# Side chain swaps in a minibinder against a Spo0A domain protein

The starting design is an 80-residue helical minibinder that rests its second and third helices against the target, a sporulation initiation factor Spo0A C-terminal domain-containing protein from unclassified Oscillospiraceae. Every structure and binding effect described here is predicted by computation, not measured.

Target sequence: MTEKELLKKLGIWPNLSGYQYLLKGFELIRENSDYLQCVTKRLYPDIGKAYKARWPSVERAIRTCVISCWERGNRDFLNEMAGYPLRERPTVSEFFSIAWVYLCREEQKERNRKTGNSKDG

Starting binder: NMTEAERRAELERRFAESNEKFERARERLEESGGSPPASLIERAQDDIDFALEVLFELYGPESPEYQEIDRAAEALERLQ

The predicted pose of the binder on its target:
């Protein structure tokens, strides 16, 4: 499952400015997962550099996507990604962590299916 | 070599500047009667985001000061 496919399943569409910020965020985290520990000091500002936006604008646009998913989108899928029922809407930082862990799990499952490694375990 | 007192004074000066910009943006939006031109909204958004950057450094994101201005930024975005 790609980042774009994940966002589509959550009901987060390309017409939202936060969509591009989310994709850039995943790109940065893939290059260096330490971004997850430094969202306000590194992740949001580095996304902002790519789009000439201040980091509060970046965080707010992504927050709008998370709110949309929570209120109108696929909360069942958000819970599946987290592995437990979320009691409240995740923060943007929590959303990135939840989504990244899920993407990594799905990529590992795909690698195991193609190589047959699941039979070793 | 900046002392903690000098650093705090500089941050307080930046906050005062940011707050003045935010108040001016709010006044201009009120003068527009709730239907402001897009360029005015964009300028107000930039001023608010600058204030949020300074408030984060001074008080952090959990402070009432930061959260109040963050709520204003959300409200302003709904005018677009």
């Amino acid at each position: 499952m790609t980042e774009k496919e994940l966002l589509k399943k959550l009901g987060i569409w390309p017409n939202l400015s936060g969509y591009q910020y989310l994709l850039k965020g995943f790109e940065l985290i893939r290059e260096n997962s330490d971004y997850l520990q430094c969202v306000t000091k590194r992740l949001y500002p580095d996304i902002g550099k790519a789009y000439k936006a201040r980091w509060p604008s970046v965080e707010r646009a992504i927050r709008t996507c998370v709110i949309s998913c929570w209120e109108r989108g696929n909360r069942d899928f958000l819970n599946e990604m987290a592995g437990y029922p979320l009691r409240e809407r995740p923060t943007v930082s929590e959303f990135f962590s939840i989504a990244w862990v899920y993407l990594c799990r799905e990529e590992q499952k795909e690698r195991n299916r193609k190589t047959g490694n699941s039979k070793d375990g | 070599n900046m002392t903690e007192a000098e650093r705090r004074a500089e941050l307080e000066r930046r906050f005062a500047e940011s707050n003045e910009k935010f108040e001016r943006a709010r006044e201009r939006l009120e003068e527009s009667g709730g239907s402001p031109p897009a360029s005015l909204i964009e300028r107000a958004q930039d001023d608010i985001d600058f204030a949020l950057e300074v408030l984060f450094e001074l008080y952090g994101p959990e402070s009432p000061e930061y959260q109040e201005i963050d709520r204003a930024a959300e409200a302003l975005e709904r005018l677009q």

On binder helix 2, Asp46 and Glu53 form salt bridges with target Arg54, and Asp49 forms one with target Arg60. Binder Leu52, Phe56 and Tyr66 cover a patch made of target Thr40, Trp55 and Pro56, while the acids of helix 3 face target Arg60 and Arg63. Each step alters the incumbent, the best design so far.

1. What happens with Leu52Lys, Phe56Thr and Ala73Trp? The variant ranks far lower, with no reliable pose. In the incumbent, the leucine touches target Pro56, the phenylalanine covers target Thr40 and Trp55, and the alanine sits against target Arg60. Lost hydrophobic cover on helix 2 or crowding on helix 3 could each be responsible.

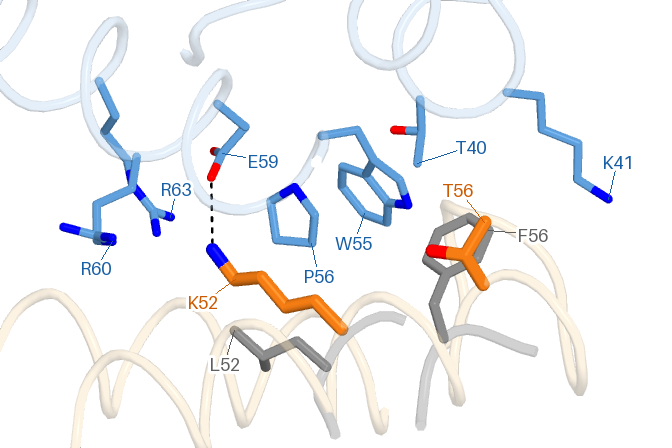
Leu52Lys and Phe56Thr near target Thr40, Trp55 and Pro56, with old side chains gray, new ones orange and target residues blue. These views use one predicted model apiece and draw its polar contacts as dashes; the text follows the consensus of the predictions, so the two can differ.

2. How do Asp46Gln, Phe50Trp and Glu53Tyr fare on helix 2? They come out far behind in the prediction, and the binder's placement is uncertain. All three original residues meet target Arg54, two through salt bridges. Removing both charges while adding bulky rings probably leaves that arginine poorly matched.

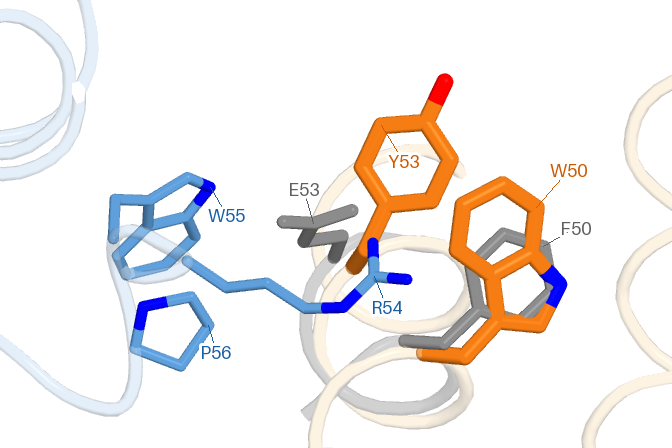
Glu53Tyr and Phe50Trp, overlaid on the earlier pose, beside target Arg54, Trp55 and Pro56.

3. What about Asp49Val with Phe56Glu? This pair ranks far worse and yields no trustworthy pose. Valine cannot replace the salt bridge to target Arg60, and glutamate puts a charge where a ring lay against target Trp55. Either mismatch might explain the result.

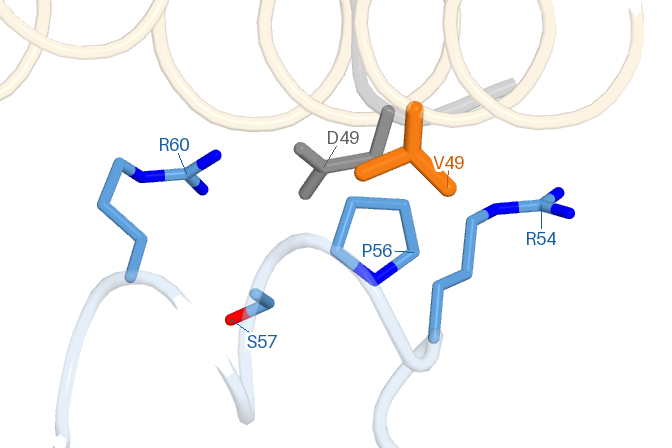
Asp49Val, overlaid on the earlier pose, among target Arg54, Pro56, Ser57 and Arg60.

4. What does Asp49Ile do alone? It ranks far lower, again without a dependable pose. The aspartate lies against target Arg54, Pro56 and Ser57 and pairs with Arg60, a largely polar setting that seems ill suited to a pure hydrocarbon side chain.

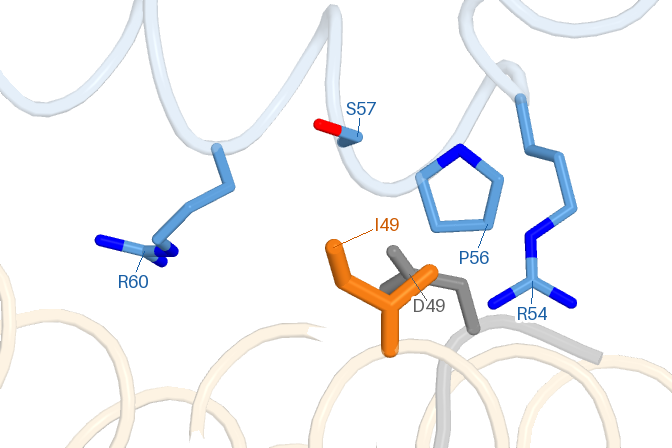
Asp49Ile with target Arg54, Pro56, Ser57 and Arg60.

5. Where do Asp49Thr and Phe50Glu land? They come out ahead in the prediction and are carried forward. The pose shifts: Thr49 touches target Trp55 and Pro56, and Glu50 has no lasting target contact. Binder Gln45, Leu52 and Phe56 gain contacts with target Arg54, Trp55 and Glu59, respectively, while binder Glu53 leaves target Arg54 and Pro56. The new packing may offset the lost salt bridges, but neither swap can be credited alone.

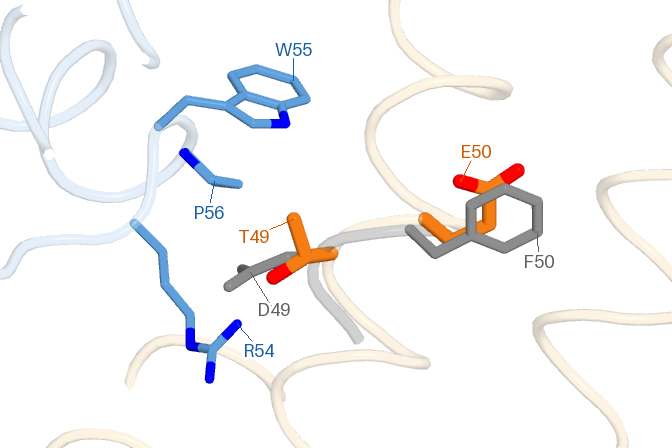
Asp49Thr and Phe50Glu near target Arg54, Trp55 and Pro56, with the old binder overlaid on the new pose.

6. How does this incumbent respond to Asp46Asn? It ranks far worse and cannot be placed with confidence. Asparagine keeps roughly the same shape but lacks the charge that pairs with target Arg54, suggesting that this particular arrangement of helix 2 relies on that salt bridge.

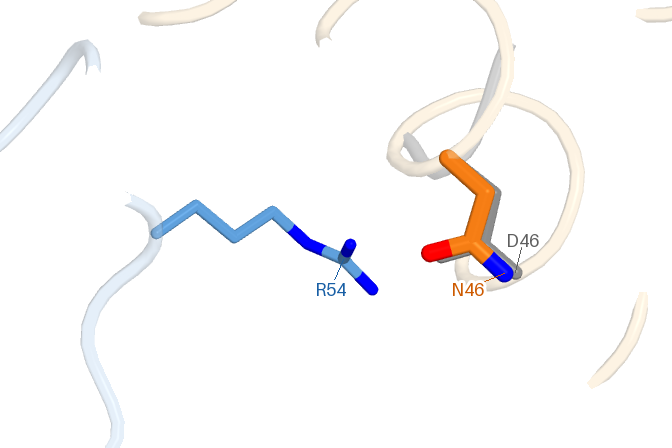
Asp46Asn, overlaid on the earlier pose, beside target Arg54.

7. What follows from Asp70Asn and Glu74Ala on helix 3? The design falls far behind in the prediction, with its pose unresolved. The incumbent's Asp70 bridges target Arg60 and Arg63, and its Glu74 leans on that same Arg60. Neutralizing both acids probably costs attraction to this positive surface.

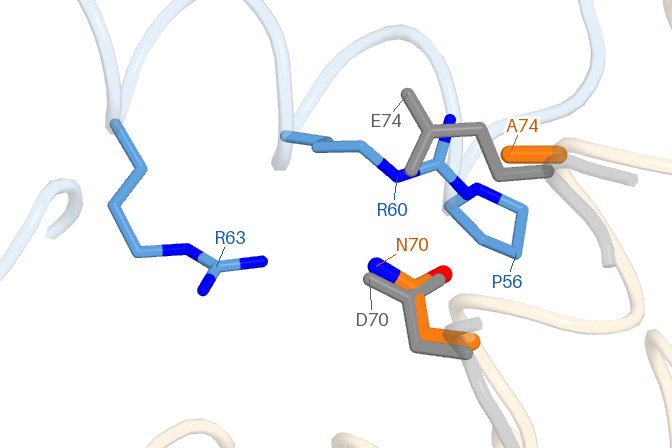
Asp70Asn and Glu74Ala, overlaid on the earlier pose, near target Pro56, Arg60 and Arg63.

8. What if Pro61Ala and Glu62Ser, both in a loop, accompany Asp70Ser? The trio ranks far lower, and no convincing pose emerges. Before the swaps, Pro61 touches target Glu59, while Glu62 touches target Arg63 and pairs with target Arg89. Two arginine partners disappear, counting Asp70, and losing proline may also loosen the loop.

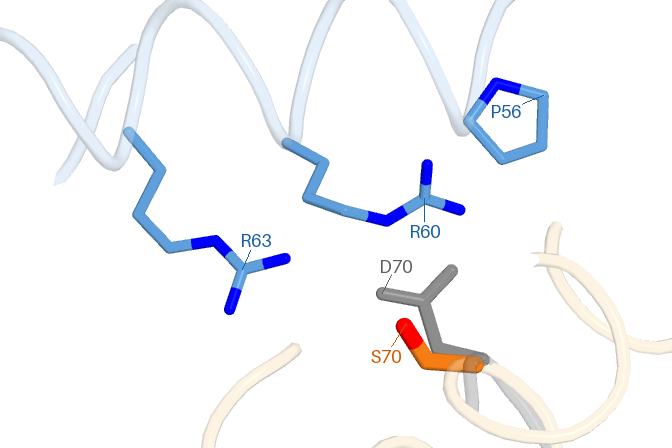
Asp70Ser, overlaid on the earlier pose, near target Pro56, Arg60 and Arg63.

9. How do Glu27Arg and Glu77Asp compare with the incumbent? They rank far worse, leaving the placement in doubt. Glu27, on helix 1, has no persistent target contact, while Glu77, on helix 3, pairs with target Arg60. Aspartate keeps that charge, so the contacts offer no clear explanation.

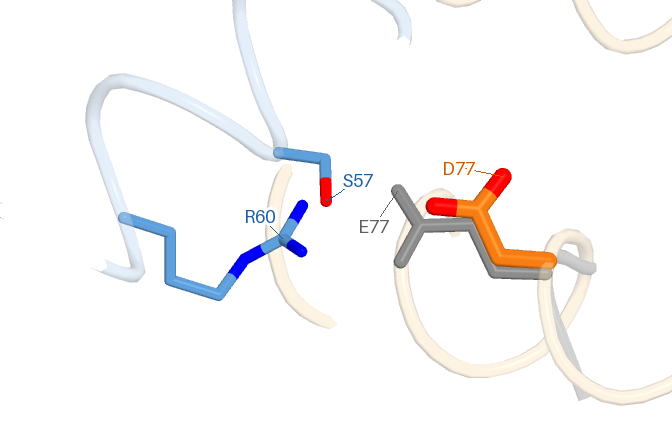
Glu77Asp, overlaid on the earlier pose, beside target Ser57 and Arg60.

10. What does Thr49Glu change? The variant ranks higher and becomes the incumbent. Glutamate keeps threonine's contacts with target Trp55 and Pro56 and adds a salt bridge to target Arg54, so its reach and charge plausibly help. Binder Gln45 also gains a hydrogen bond to that arginine, and binder Phe56 reaches target Val39.

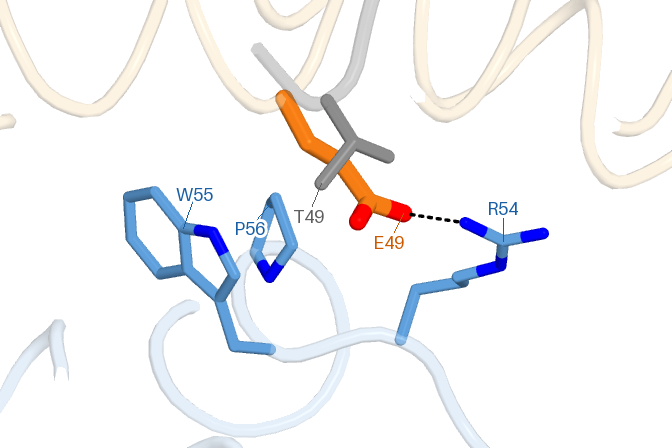
Thr49Glu with target Arg54, Trp55 and Pro56.

11. What comes of combining Asp46Asn, Glu49Asp and Glu77Asp? The combination ranks better, and all three swaps are kept. In a shifted pose, Asp49 trades a salt bridge with target Arg54 for one with target Arg60 and hydrogen bonds to target Ser57. Asp77 still pairs with target Arg60. Asn46 hydrogen bonds to target Arg54, which loses binder Gln45 but regains its salt bridge with binder Glu53. That restored bridge may explain why asparagine is tolerated here, unlike in step 6.

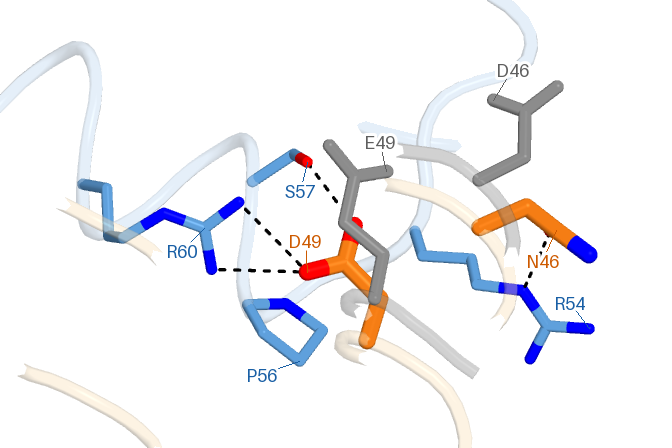
Glu49Asp and Asp46Asn near target Arg54, Ser57 and Arg60, with the old binder overlaid on the new pose.

12. Where do Phe56Pro and Ala73Gly leave the design? It comes out far behind in the prediction. Proline still touches target Trp55 but loses target Thr40, and glycine only grazes target Arg60. The hydrogen bonds from binder Asn46 and Asp49 also vanish. Both new residues tend to destabilize helices, which may compound the thinner packing.

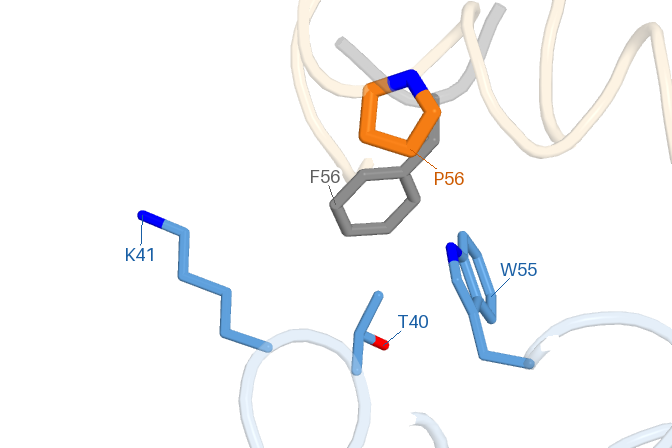
Phe56Pro with target Thr40, Lys41 and Trp55.

13. How about Asn46Ser, Glu74Lys and Asp77Glu? Together they rank far lower. Ser46 loses hold of target Arg54, and Glu77 moves its salt bridge from target Arg60 to Arg63. Lys74 puts a positive charge beside target Arg63, which also loses its bridge to binder Asp70. Repulsion is a likely contributor, though it is not tested separately.

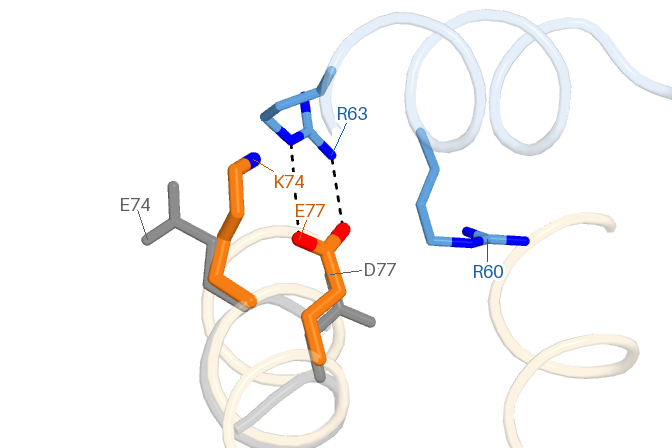
Asp77Glu and Glu74Lys near target Arg60 and Arg63, with the old binder overlaid on the new pose.

14. What is the effect of Asp49Ser? The variant ranks far worse. Serine still touches target Arg54 and Pro56, but it loses the hydrogen bond to target Ser57 and offers target Arg60 only a hydrogen bond in place of a salt bridge. Charge appears to matter here, although neutral threonine served in a different pose.

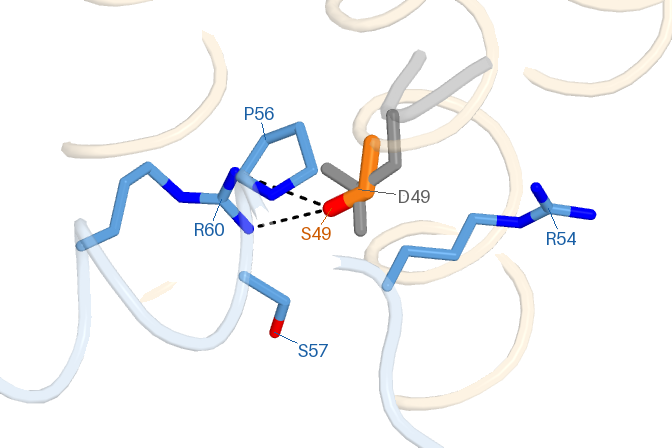
Asp49Ser with target Arg54, Pro56, Ser57 and Arg60.

15. How do Asn1Gln and Ala73Leu turn out? They finish far behind in the prediction, without a credible pose. Asn1, at the binder's tip, makes no consistent target contact, whereas Ala73 lies against target Arg60. Crowding by leucine is a reasonable guess, but the two effects cannot be separated.

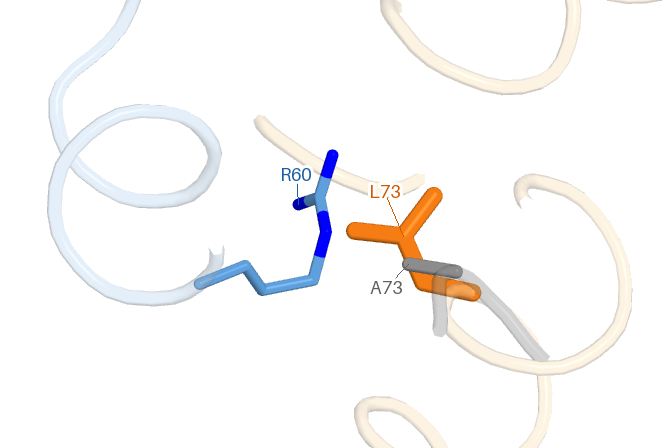
Ala73Leu beside target Arg60.

16. What happens with Asn46Glu? It ranks about level, so the incumbent stays. A salt bridge replaces the hydrogen bond to target Arg54, but binder Asp49 loses its bond to target Ser57 and binder Glu53 packs less against target Arg54. The gain and losses may cancel.

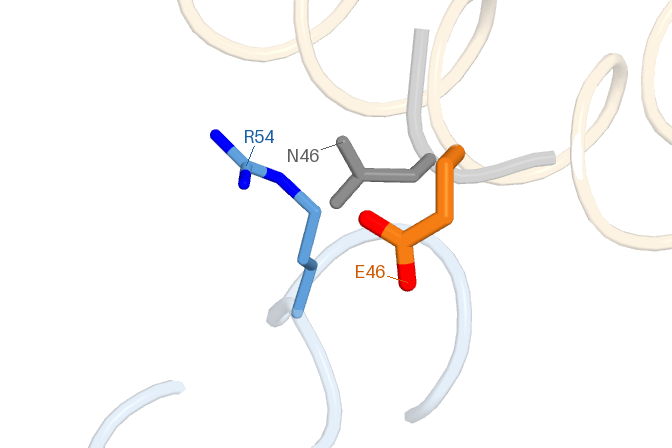
Asn46Glu beside target Arg54.

The best design overall is the one from step 11: NMTEAERRAELERRFAESNEKFERARERLEESGGSPPASLIERAQNDIDEALEVLFELYGPESPEYQEIDRAAEALDRLQ

It differs from the start by Asp46Asn, Phe50Glu and Glu77Asp, ranks far higher, and has a confidently predicted interface.

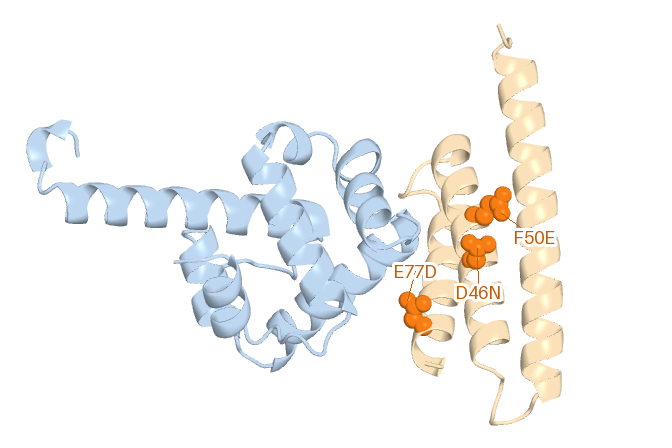
The final complex, with the target pale blue, the binder pale orange and side chains that differ from the start as orange spheres.

The predictions favor a binder that meets the target's arginines with acids and covers the neighboring hydrophobic patch. On helix 2, that means Asp49 for target Arg60 and Ser57, and Glu53 for target Arg54. With those in place, either asparagine or glutamate suits binder position 46. Binder Leu52, Phe56 and Tyr66 supply nonpolar and aromatic surfaces for target Pro56, Thr40 and Trp55. On helix 3, the favored pattern has acids at 70, 74 and 77 facing target Arg63 and Arg60, with a small alanine at 73.

Single swaps argue against isoleucine or serine at binder position 49, and against neutralizing position 46 when no other acid pairs with target Arg54. Combined swaps suggest, less directly, avoiding the loss of the binder's Phe56 ring, bulk or glycine at 73, and neutral or positive replacements for the acids at 70 and 74.